Client: The target is UPF0148 protein APE_0207 from Aeropyrum pernix: MGGEGPGSDDIVKKMAQLMMQGAVMLDKTCPADGLPLFKLKTGDVVCPVHGKVVIVASDEEARDVEVEEIIREVRYRAARNVMKGLEEDNVDTVSKWLGVLETAERILAIRRGSRQGQGSVRGEGRESK

The starting nanobody, numbered sequentially along its chain, is: QVQLVESGGGLVQAGGSLRLSCAASGLVSIISVMAWFRRAPGKEREFVAAIDWSDGPTYYADSVKGRFTISRDHAKNTVSLQMNSLRPEDTAVYYCAAVRIRPPGWSSSKVFLVYWGQGTRVTVSA

Predicted complex (target, then binder):
Amino acid sequence: MGGEGPGSDDIVKKMAQLMMQGAVMLDKTCPADGLPLFKLKTGDVVCPVHGKVVIVASDEEARDVEVEEIIREVRYRAARNVMKGLEEDNVDTVSKWLGVLETAERILAIRRGSRQGQGSVRGEGRESK
Amino acid sequence: QVQLVESGGGLVQAGGSLRLSCAASGLVSIISVMAWFRRAPGKEREFVAAIDWSDGPTYYADSVKGRFTISRDHAKNTVSLQMNSLRPEDTAVYYCAAVRIRPPGWSSSKVFLVYWGQGTRVTVSA
């Protein structure tokens, strides 16, 4: 197993570094290069050549992953912009970005509830902050 | 929305050669990597070889290095696997795979979507 293209010594060093950092070698391989996949302590899956990867079976799954990542980034940026508004004593900026933050949190909560499926209620707009 | 059709499988004696071919159709512009996998009787599907569709490297499983060669033809949207010095343990159903690699948007993770062909049987007799 292992590629000959991007320098086999470099790939071996990357795998050793991952294991030294506590990553666990999985019994699954990367579909693009055949190298072992590694699971980080964070839960992320890494290919030594491609970096962090998510492997999905359908276009629908791929879109769902992308949407969720976008919403998480919106949440992060909204929080930062609230802080910028506070630094400038700009209540309008703070209010607008708090609204964005609330919406992002609500969307993420709805998606978690849908994945759990039990007892969960798909209550749009029912969560407030 | 990629369809893959494998061909070229068959029966061959040990030491012989076969050339597999895989034609891609549909939305082929999204393909990043073409690969071959195989499934021997009673075993899990395993990686055989891959080729980056643009100008990237090739990759081979250790068990086939030096014996198998993957190649591509952009004009025909095909990938081929030349299999030389075949052994009985190479007996398997061989699957073509197309991998779409979506770059990370706002996240740090690339999203891999794998499309599979139906497979072509290769039998290597002693």
């Amino acid at each position: 197993m292992g590629g000959e293209g991007p320098g086999s010594d470099d790939i071996v060093k990357k795998m050793a570094q991952l294991m030294m950092q506590g990553a666990v070698m999985l019994d699954k391989t990367c579909p693009a290069d055949g190298l072992p996949l590694f699971k980080l302590k964070t839960g992320d899956v890494v290919c030594p050549v491609h970096g962090k990867v998510v492997i999905v079976a359908s276009d629908e799954e791929a879109r769902d992953v992308e949407v969720e990542e976008i919403i998480r980034e919106v949440r992060y940026r909204a929080a930062r912009n609230v802080m910028k508004g506070l630094e400038e004593d700009n209540v309008d900026t703070v209010s607008k970005w708090l609204g964005v933050l609330e919406t992002a949190e609500r969307i993420l909560a709805i998606r978690r509830g849908s994945r759990q499926g039990q007892g969960s209620v798909r209550g749009e707009g029912r969560e407030s902050k | 929305q990629v369809q893959l059709v494998e061909s070229g499988g068959g029966l061959v004696q040990a030491g012989g050669s076969l050339r597999l071919s895989c034609a891609a159709s549909g939305l082929v512009s999204i393909i990043s990597v073409m690969a071959w996998f195989r499934r021997a009787p009673g075993k899990e599907r395993e990686f055989v070889a891959a080729i980056d569709w643009s100008d990237g490297p090739t990759y081979y499983a250790d068990s086939v290095k030096g014996r198998f060669t993957i190649s591509r033809d952009h004009a025909k949207n095909t990938v081929s696997l030349q299999m030389n010095s075949l052994r009985p343990e190479d007996t398997a159903v061989y699957y073509c795979a197309a991998v779409r690699i979506r770059p990370p948007g706002w996240s740090s993770s690339k999203v891999f979507l794998v499309y599979w062909g139906q497979g072509t049987r290769v039998t290597v007799s002693a």

Consultant: Every structure and binding outcome here is a computed prediction, not a measurement.

Client: Take A35Y, V111L, F112N and Y115I. Binder Ala35 grazes target Pro31, Val111 meets target Val56 and Ala62, and Tyr115 hydrogen-bonds to target Asp59. Binder Phe112 nestles among target Cys30, Pro31, Ala32, His50, Val53 and Ile55. Would that be an upgrade?

Consultant: No, a large predicted downgrade, with no reliable pose. Polar asparagine probably suits that largely nonpolar pocket poorly, though the changes aren't separated.

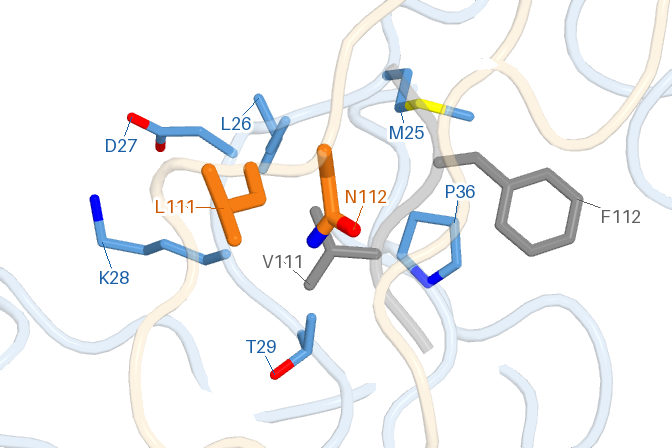
F112N and V111L near target Leu26, Lys28 and Pro36, with the old binder laid onto the new pose, old side chains gray, new ones orange and target residues blue. Here and below, any dashes link polar atoms that lie close in one sampled model; the description keeps to bonds found in a majority of the models.

Client: Binder Pro57 touches target Gly5 and Pro6, Tyr59 target Pro6 and Asp33, and Trp106 target Ile70 and Glu73. Is P57Q, Y59K, W106R worse than the starting design?

Consultant: Yes, it is predicted to be worse. Binder Arg106 pairs with target Glu73, but Gln57 has no stable partner and Lys59 only brushes target Ala32. The pose shifts and binder Arg102 loses its salt bridge to target Glu66, perhaps outweighing the gains.

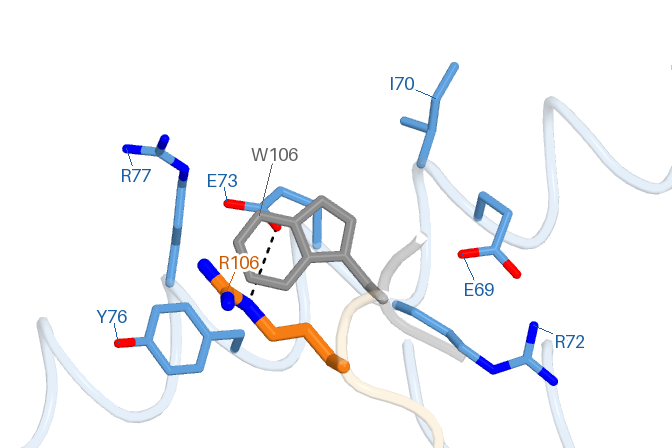
W106R with target Ile70, Glu73 and Tyr76.

Client: Binder Val33 rests on target Ala32, which binder Ala50 grazes, and Val114 lies against target Pro31. In the model, do V33K, A50F and V114Y tighten or loosen the complex?

Consultant: They loosen it greatly, leaving no dependable pose. The larger side chains may crowd this target loop.

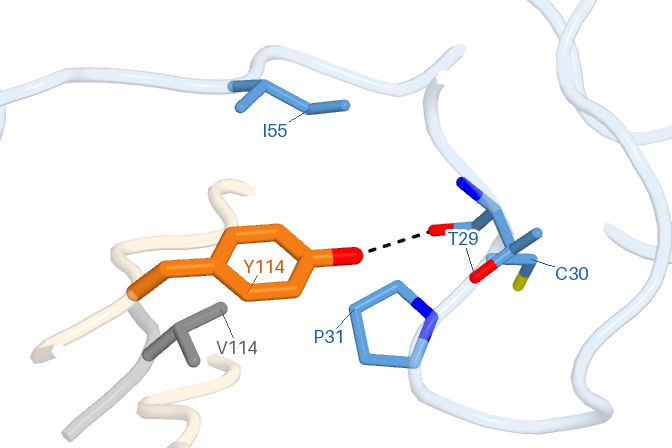
V114Y with target Cys30, Pro31 and Ile55.

Client: Suppose someone swaps in Y59W, I101D, L113I and V114Y. Binder Tyr59 and Val114 touch that same loop, Ile101 skims target Ala32 and His50, and Leu113 lies along target Val56 to Asp59. An upgrade?

Consultant: No, a steep computed downgrade. Without a trustworthy pose, contacts can't explain it, but added bulk or charge beside the loop is plausible.

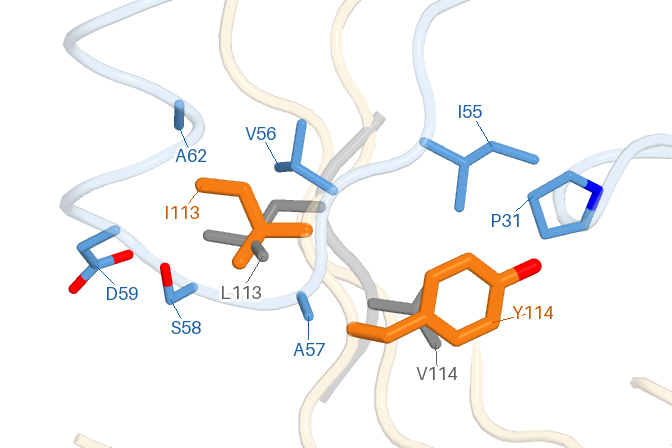
L113I and V114Y with target Pro31, Val56 and Ser58.

Client: Is V33F, A50Y, Y59E, F112L worse than the incumbent? The first three binder positions face target Ala32 or Asp33, and Phe112 fills the pocket by target His50.

Consultant: Yes, far worse in the prediction, and the placement is uncertain. Rings may crowd the loop, glutamate may repel target Asp33, and leucine may underfill the pocket.

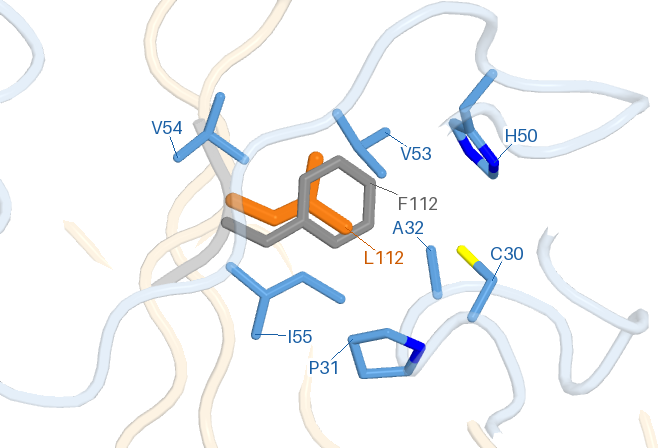
F112L with target Pro31, His50, Val53 and Ile55.

Client: In the binder's CDR3, Pro104 has no regular partner, Ser107 touches target Glu69, and Leu113 spans target Val56 to Asp59. Do P104S, S107G and L113T tighten or loosen the modelled complex?

Consultant: They tighten it, making this the incumbent. Binder Thr113 keeps target Val56 and Ser58, while Ser104 and Gly107 make no lasting contact. The contacts don't explain the gain; CDR3 may simply settle more comfortably.

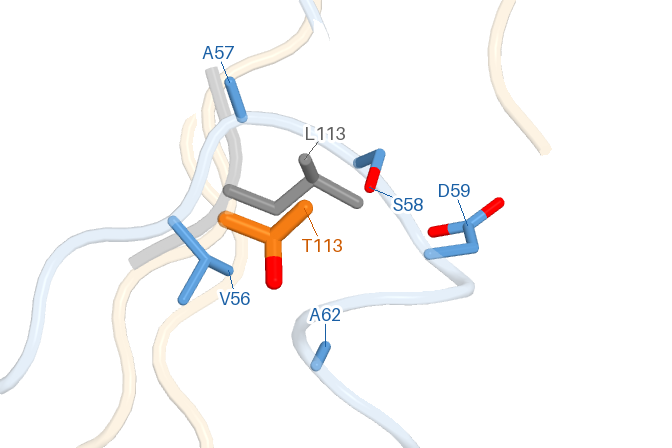
L113T with target Val56, Ser58 and Asp59.

Client: Would G107Y, K110W and T113L be an upgrade? Binder Gly107 is free, Lys110 bonds backbone to backbone with target Lys52 and Val54, and Thr113 meets target Val56 and Ser58.

Consultant: No, a large predicted downgrade. Binder Tyr107 hydrogen-bonds to target Glu68, Arg72 and Arg122, Trp110 reaches target His50, and Leu113 regains target Ala57. But binder Arg102 loses its bridge to target Glu66, so the new contacts may displace more useful ones.

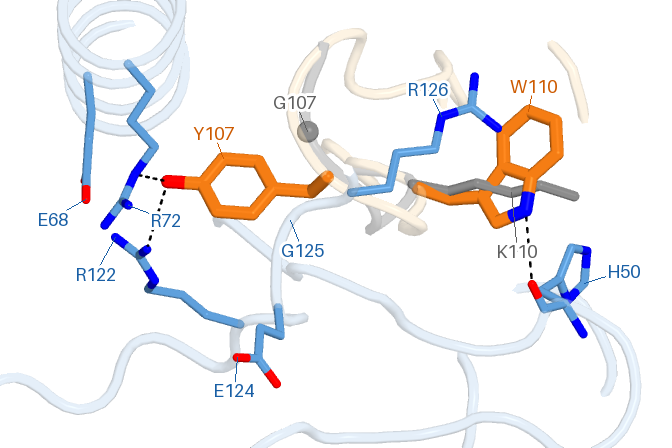
G107Y and K110W with target His50, Glu68, Arg72 and Arg122.

Client: Binder Ser108 brushes target Lys52, Lys110 pairs with that target strand, and Val114 touches target Pro31 while bonding to the backbone of target Val56. Is S108W, K110V, V114W worse than the incumbent?

Consultant: Yes, predicted binding is much worse, with no convincing pose. Tryptophan may be too large to let the backbones pair.

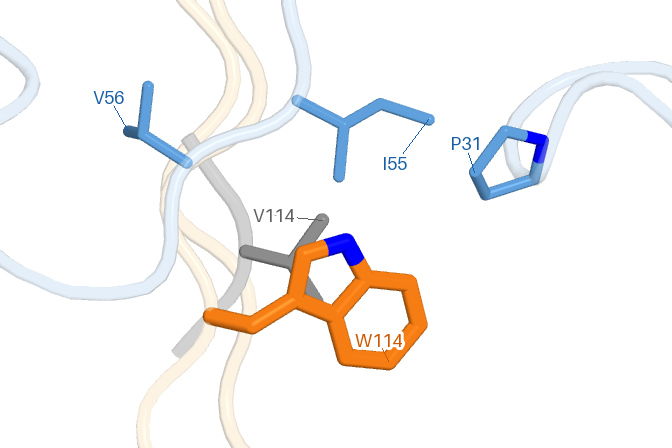
V114W with target Pro31, Ile55 and Val56.

Client: Binder Ala50, in CDR2, only just reaches target Ala32. Does A50L alone tighten or loosen the modelled complex?

Consultant: It loosens it. Binder Leu50 now presses on target Asp33, while binder Phe47 and Tyr59 lose contact with that residue. A small side chain here probably lets those rings approach the loop.

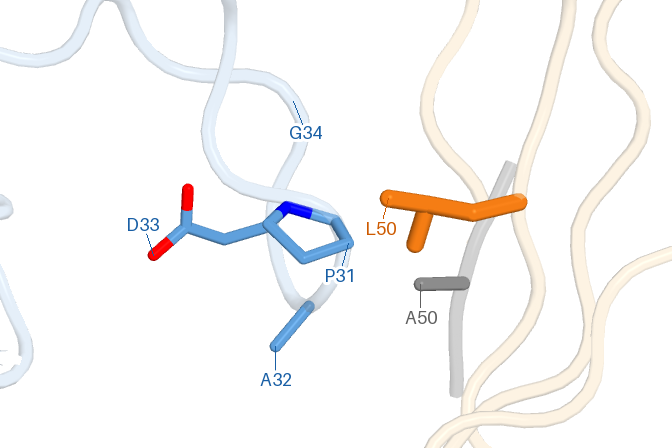
A50L with target Ala32, Asp33 and Gly34.

Client: Binder Arg102 forms salt bridges with Glu66 and Glu69 on the target helix. Would R102Y be an upgrade?

Consultant: No, a predicted downgrade. Binder Tyr102 hydrogen-bonds to target Asp59 and touches target Ala62 instead. This step isolates the position, and suggests that the acidic helix prefers a positive charge here.

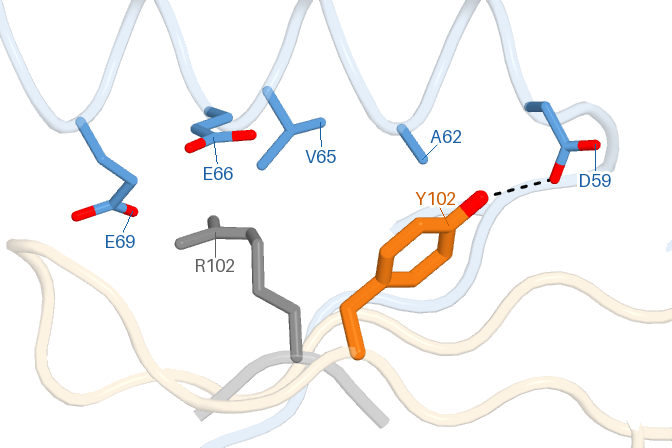
R102Y with target Asp59, Ala62, Glu66 and Glu69.

Client: Binder Ala50 skims target Ala32, Val111 lightly meets the target strand and helix, and Tyr115 hydrogen-bonds to target Asp59. Is A50W, V111L, Y115H worse than the incumbent?

Consultant: Yes, far worse as computed, with no settled pose. Crowding at binder position 50 would fit the A50L result, though the other changes may contribute.

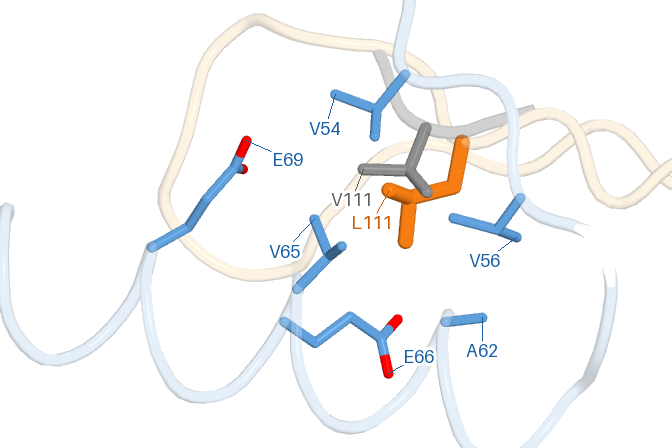
V111L with target Val54, Val56, Val65 and Glu69.

Client: Binder Ser109 sits against target Lys52. In the model, does S109Y tighten or loosen the complex?

Consultant: It tightens it and is carried forward. Binder Tyr109 keeps target Lys52 and adds target Val54, Val65 and Glu69, while the backbone of binder Gly105 bonds to that glutamate. The ring probably helps by spanning strand and helix.

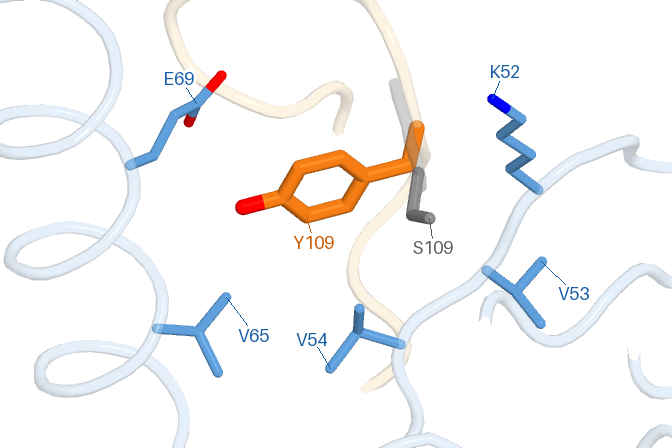
S109Y with target Lys52, Val54, Val65 and Glu69.

Client: Suppose P57T, G105P, W106L and Y109S come together. Binder Gly105 and Tyr109 make those contacts, Pro57 grazes target Glu4, and Trp106 covers target Glu69, Ile70 and Glu73. An upgrade?

Consultant: Yes, a predicted upgrade, and the new incumbent. Binder Pro105 rests on target Glu66 and Ile70, Leu106 keeps target Glu69 and Glu73, and Ser108 gains a hydrogen bond to target Glu69. Binder Thr57 has no steady partner, and Ser109 retains only target Lys52. A better fit along the helix may outweigh losing the tyrosine, but no single change can take the credit.

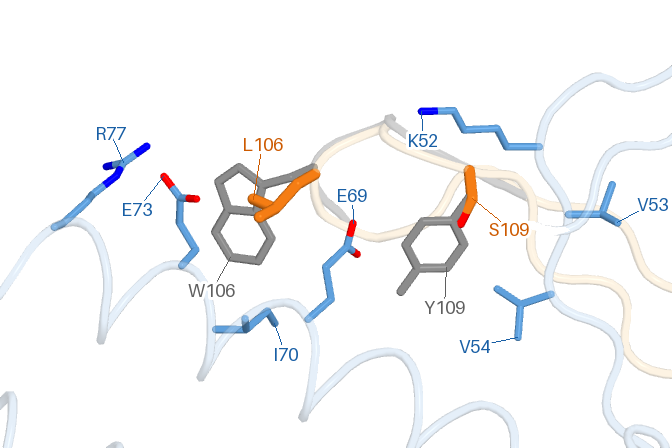
Y109S and W106L with target Lys52, Glu69, Ile70 and Glu73.

Client: Binder Pro103 holds no contact, Val111 skims the target strand and helix, and Thr113 meets target Val56 and Ser58. Is P103D, V111I, T113I worse than the incumbent?

Consultant: No, predicted binding is comparable, so the incumbent stays. Binder Ile111 leans on target Val65 and Glu66, and Ile113 adds target Ala62. Any benefit may be offset by binder Glu44 nearing the like-charged target Asp27.

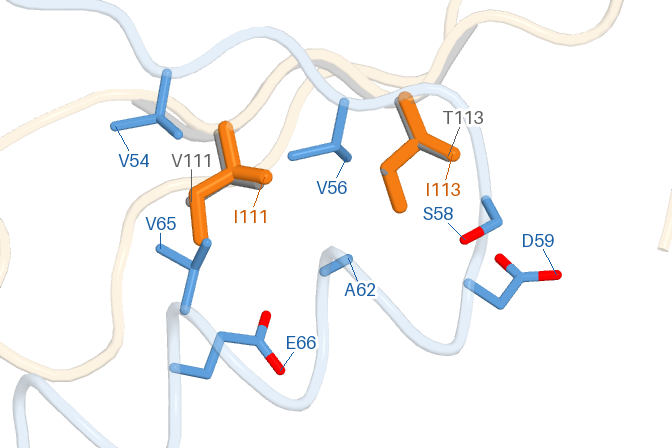
T113I and V111I with target Val56, Ala62, Val65 and Glu66.

Client: Binder Gly107 brushes target Glu69, Lys110 pairs with the target strand, and Phe112 occupies its pocket. Do G107R, K110W and F112Y tighten or loosen the modelled complex?

Consultant: They loosen it sharply. Yet the backbone pairing survives, binder Arg107 still brushes target Glu69, and binder Trp110 and Tyr112 both engage target His50. The contacts offer no clear cause, though burying a hydroxyl could be costly.

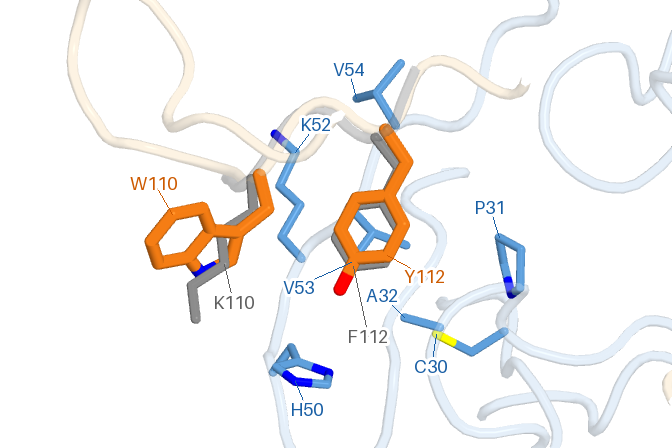
F112Y and K110W with target Pro31, His50 and Lys52.

Client: Would R102H, F112H and V114F be an upgrade? Binder Arg102 bridges to target Glu66, while binder Phe112 and Val114 share target Pro31.

Consultant: No, a large predicted downgrade. Binder His102 trades the salt bridge for a hydrogen bond, His112 loses target Cys30, and Phe114 adds target Ile55 and Glu127. Lost charge and a more polar ring in the pocket are plausible causes.

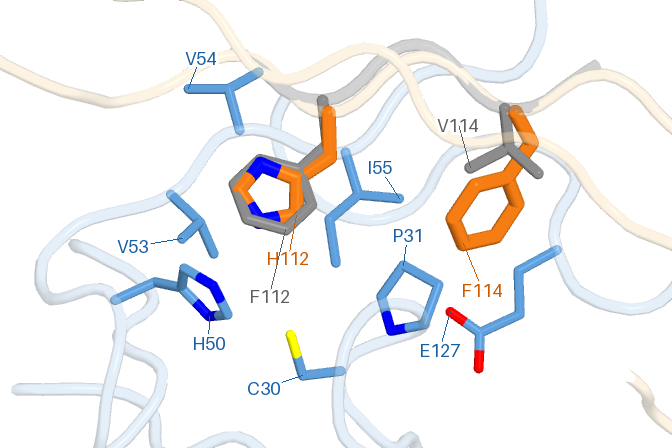
F112H and V114F with target Cys30, Pro31, Ile55 and Glu127.

Client: Binder Ser104 hydrogen-bonds to target Glu69, Ser109 and Lys110 meet the strand at target Lys52, and Thr113 touches target Val56 and Ser58. Is S104G, S109F, K110R, T113I worse than the incumbent?

Consultant: Yes, it is expected to bind worse. Binder Phe109 spans strand and helix, Arg110 keeps the backbone pairing, and Ile113 adds target Ala62. However, binder positions 104, 106 and 108 all lose their hydrogen bonds to target Glu69, which may cost more than the packing returns.

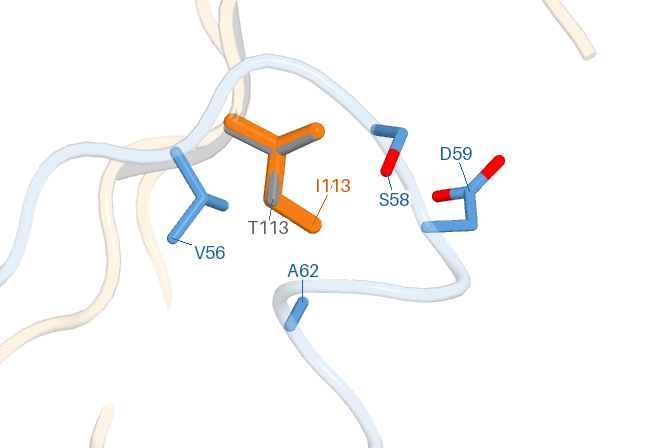
T113I with target Val56, Ser58 and Ala62.

Client: Which design comes out best overall?

Consultant: The incumbent, predicted to bind far better than the start. It carries P57T, P104S, G105P, W106L, S107G and L113T: QVQLVESGGGLVQAGGSLRLSCAASGLVSIISVMAWFRRAPGKEREFVAAIDWSDGTTYYADSVKGRFTISRDHAKNTVSLQMNSLRPEDTAVYYCAAVRIRPSPLGSSKVFTVYWGQGTRVTVSA

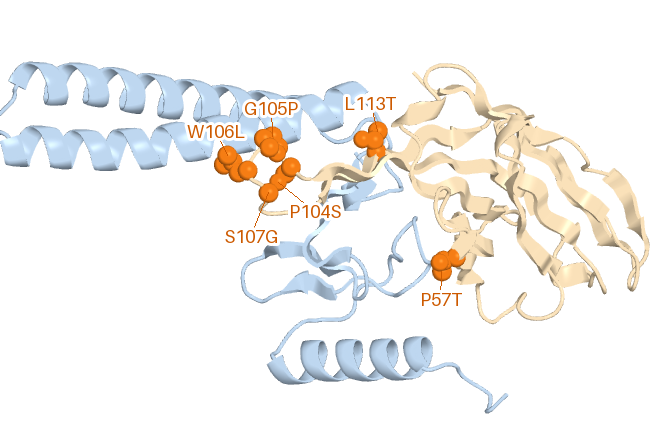
The whole final complex, target pale blue and binder pale orange, with side chains that differ from the start as orange spheres.

Client: So what does this target want from a binder?

Consultant: The predictions favor a CDR3 whose backbone, at binder positions 110, 112 and 114, pairs with target Lys52, Val54 and Val56. Binder Phe112 supplies a nonpolar ring for the neighboring pocket, followed by compact Thr113 and Val114, and Tyr115 offers a hydrogen bond to target Asp59.

Along the acidic helix, they favor a positive binder Arg102 for target Glu66, packing from binder Pro105 and Leu106, and hydrogen bonds to target Glu69 from binder Ser104, Ser108 and the Leu106 backbone. Tyrosine at binder position 109 helps in one background but is dispensable. The target loop from Pro31 to Gly34 sits against the binder's aromatic Phe37, Phe47 and Tyr59, with small Val33 and Val99 alongside.

Single changes argue against enlarging binder Ala50 or giving up the charge of Arg102. Every variant that replaces binder Phe112 or puts a ring at position 114 fares far worse, though always alongside other changes. Above all, the predictions favor preserving the strand pairing and the bonds to the helix over adding bulk for extra contacts.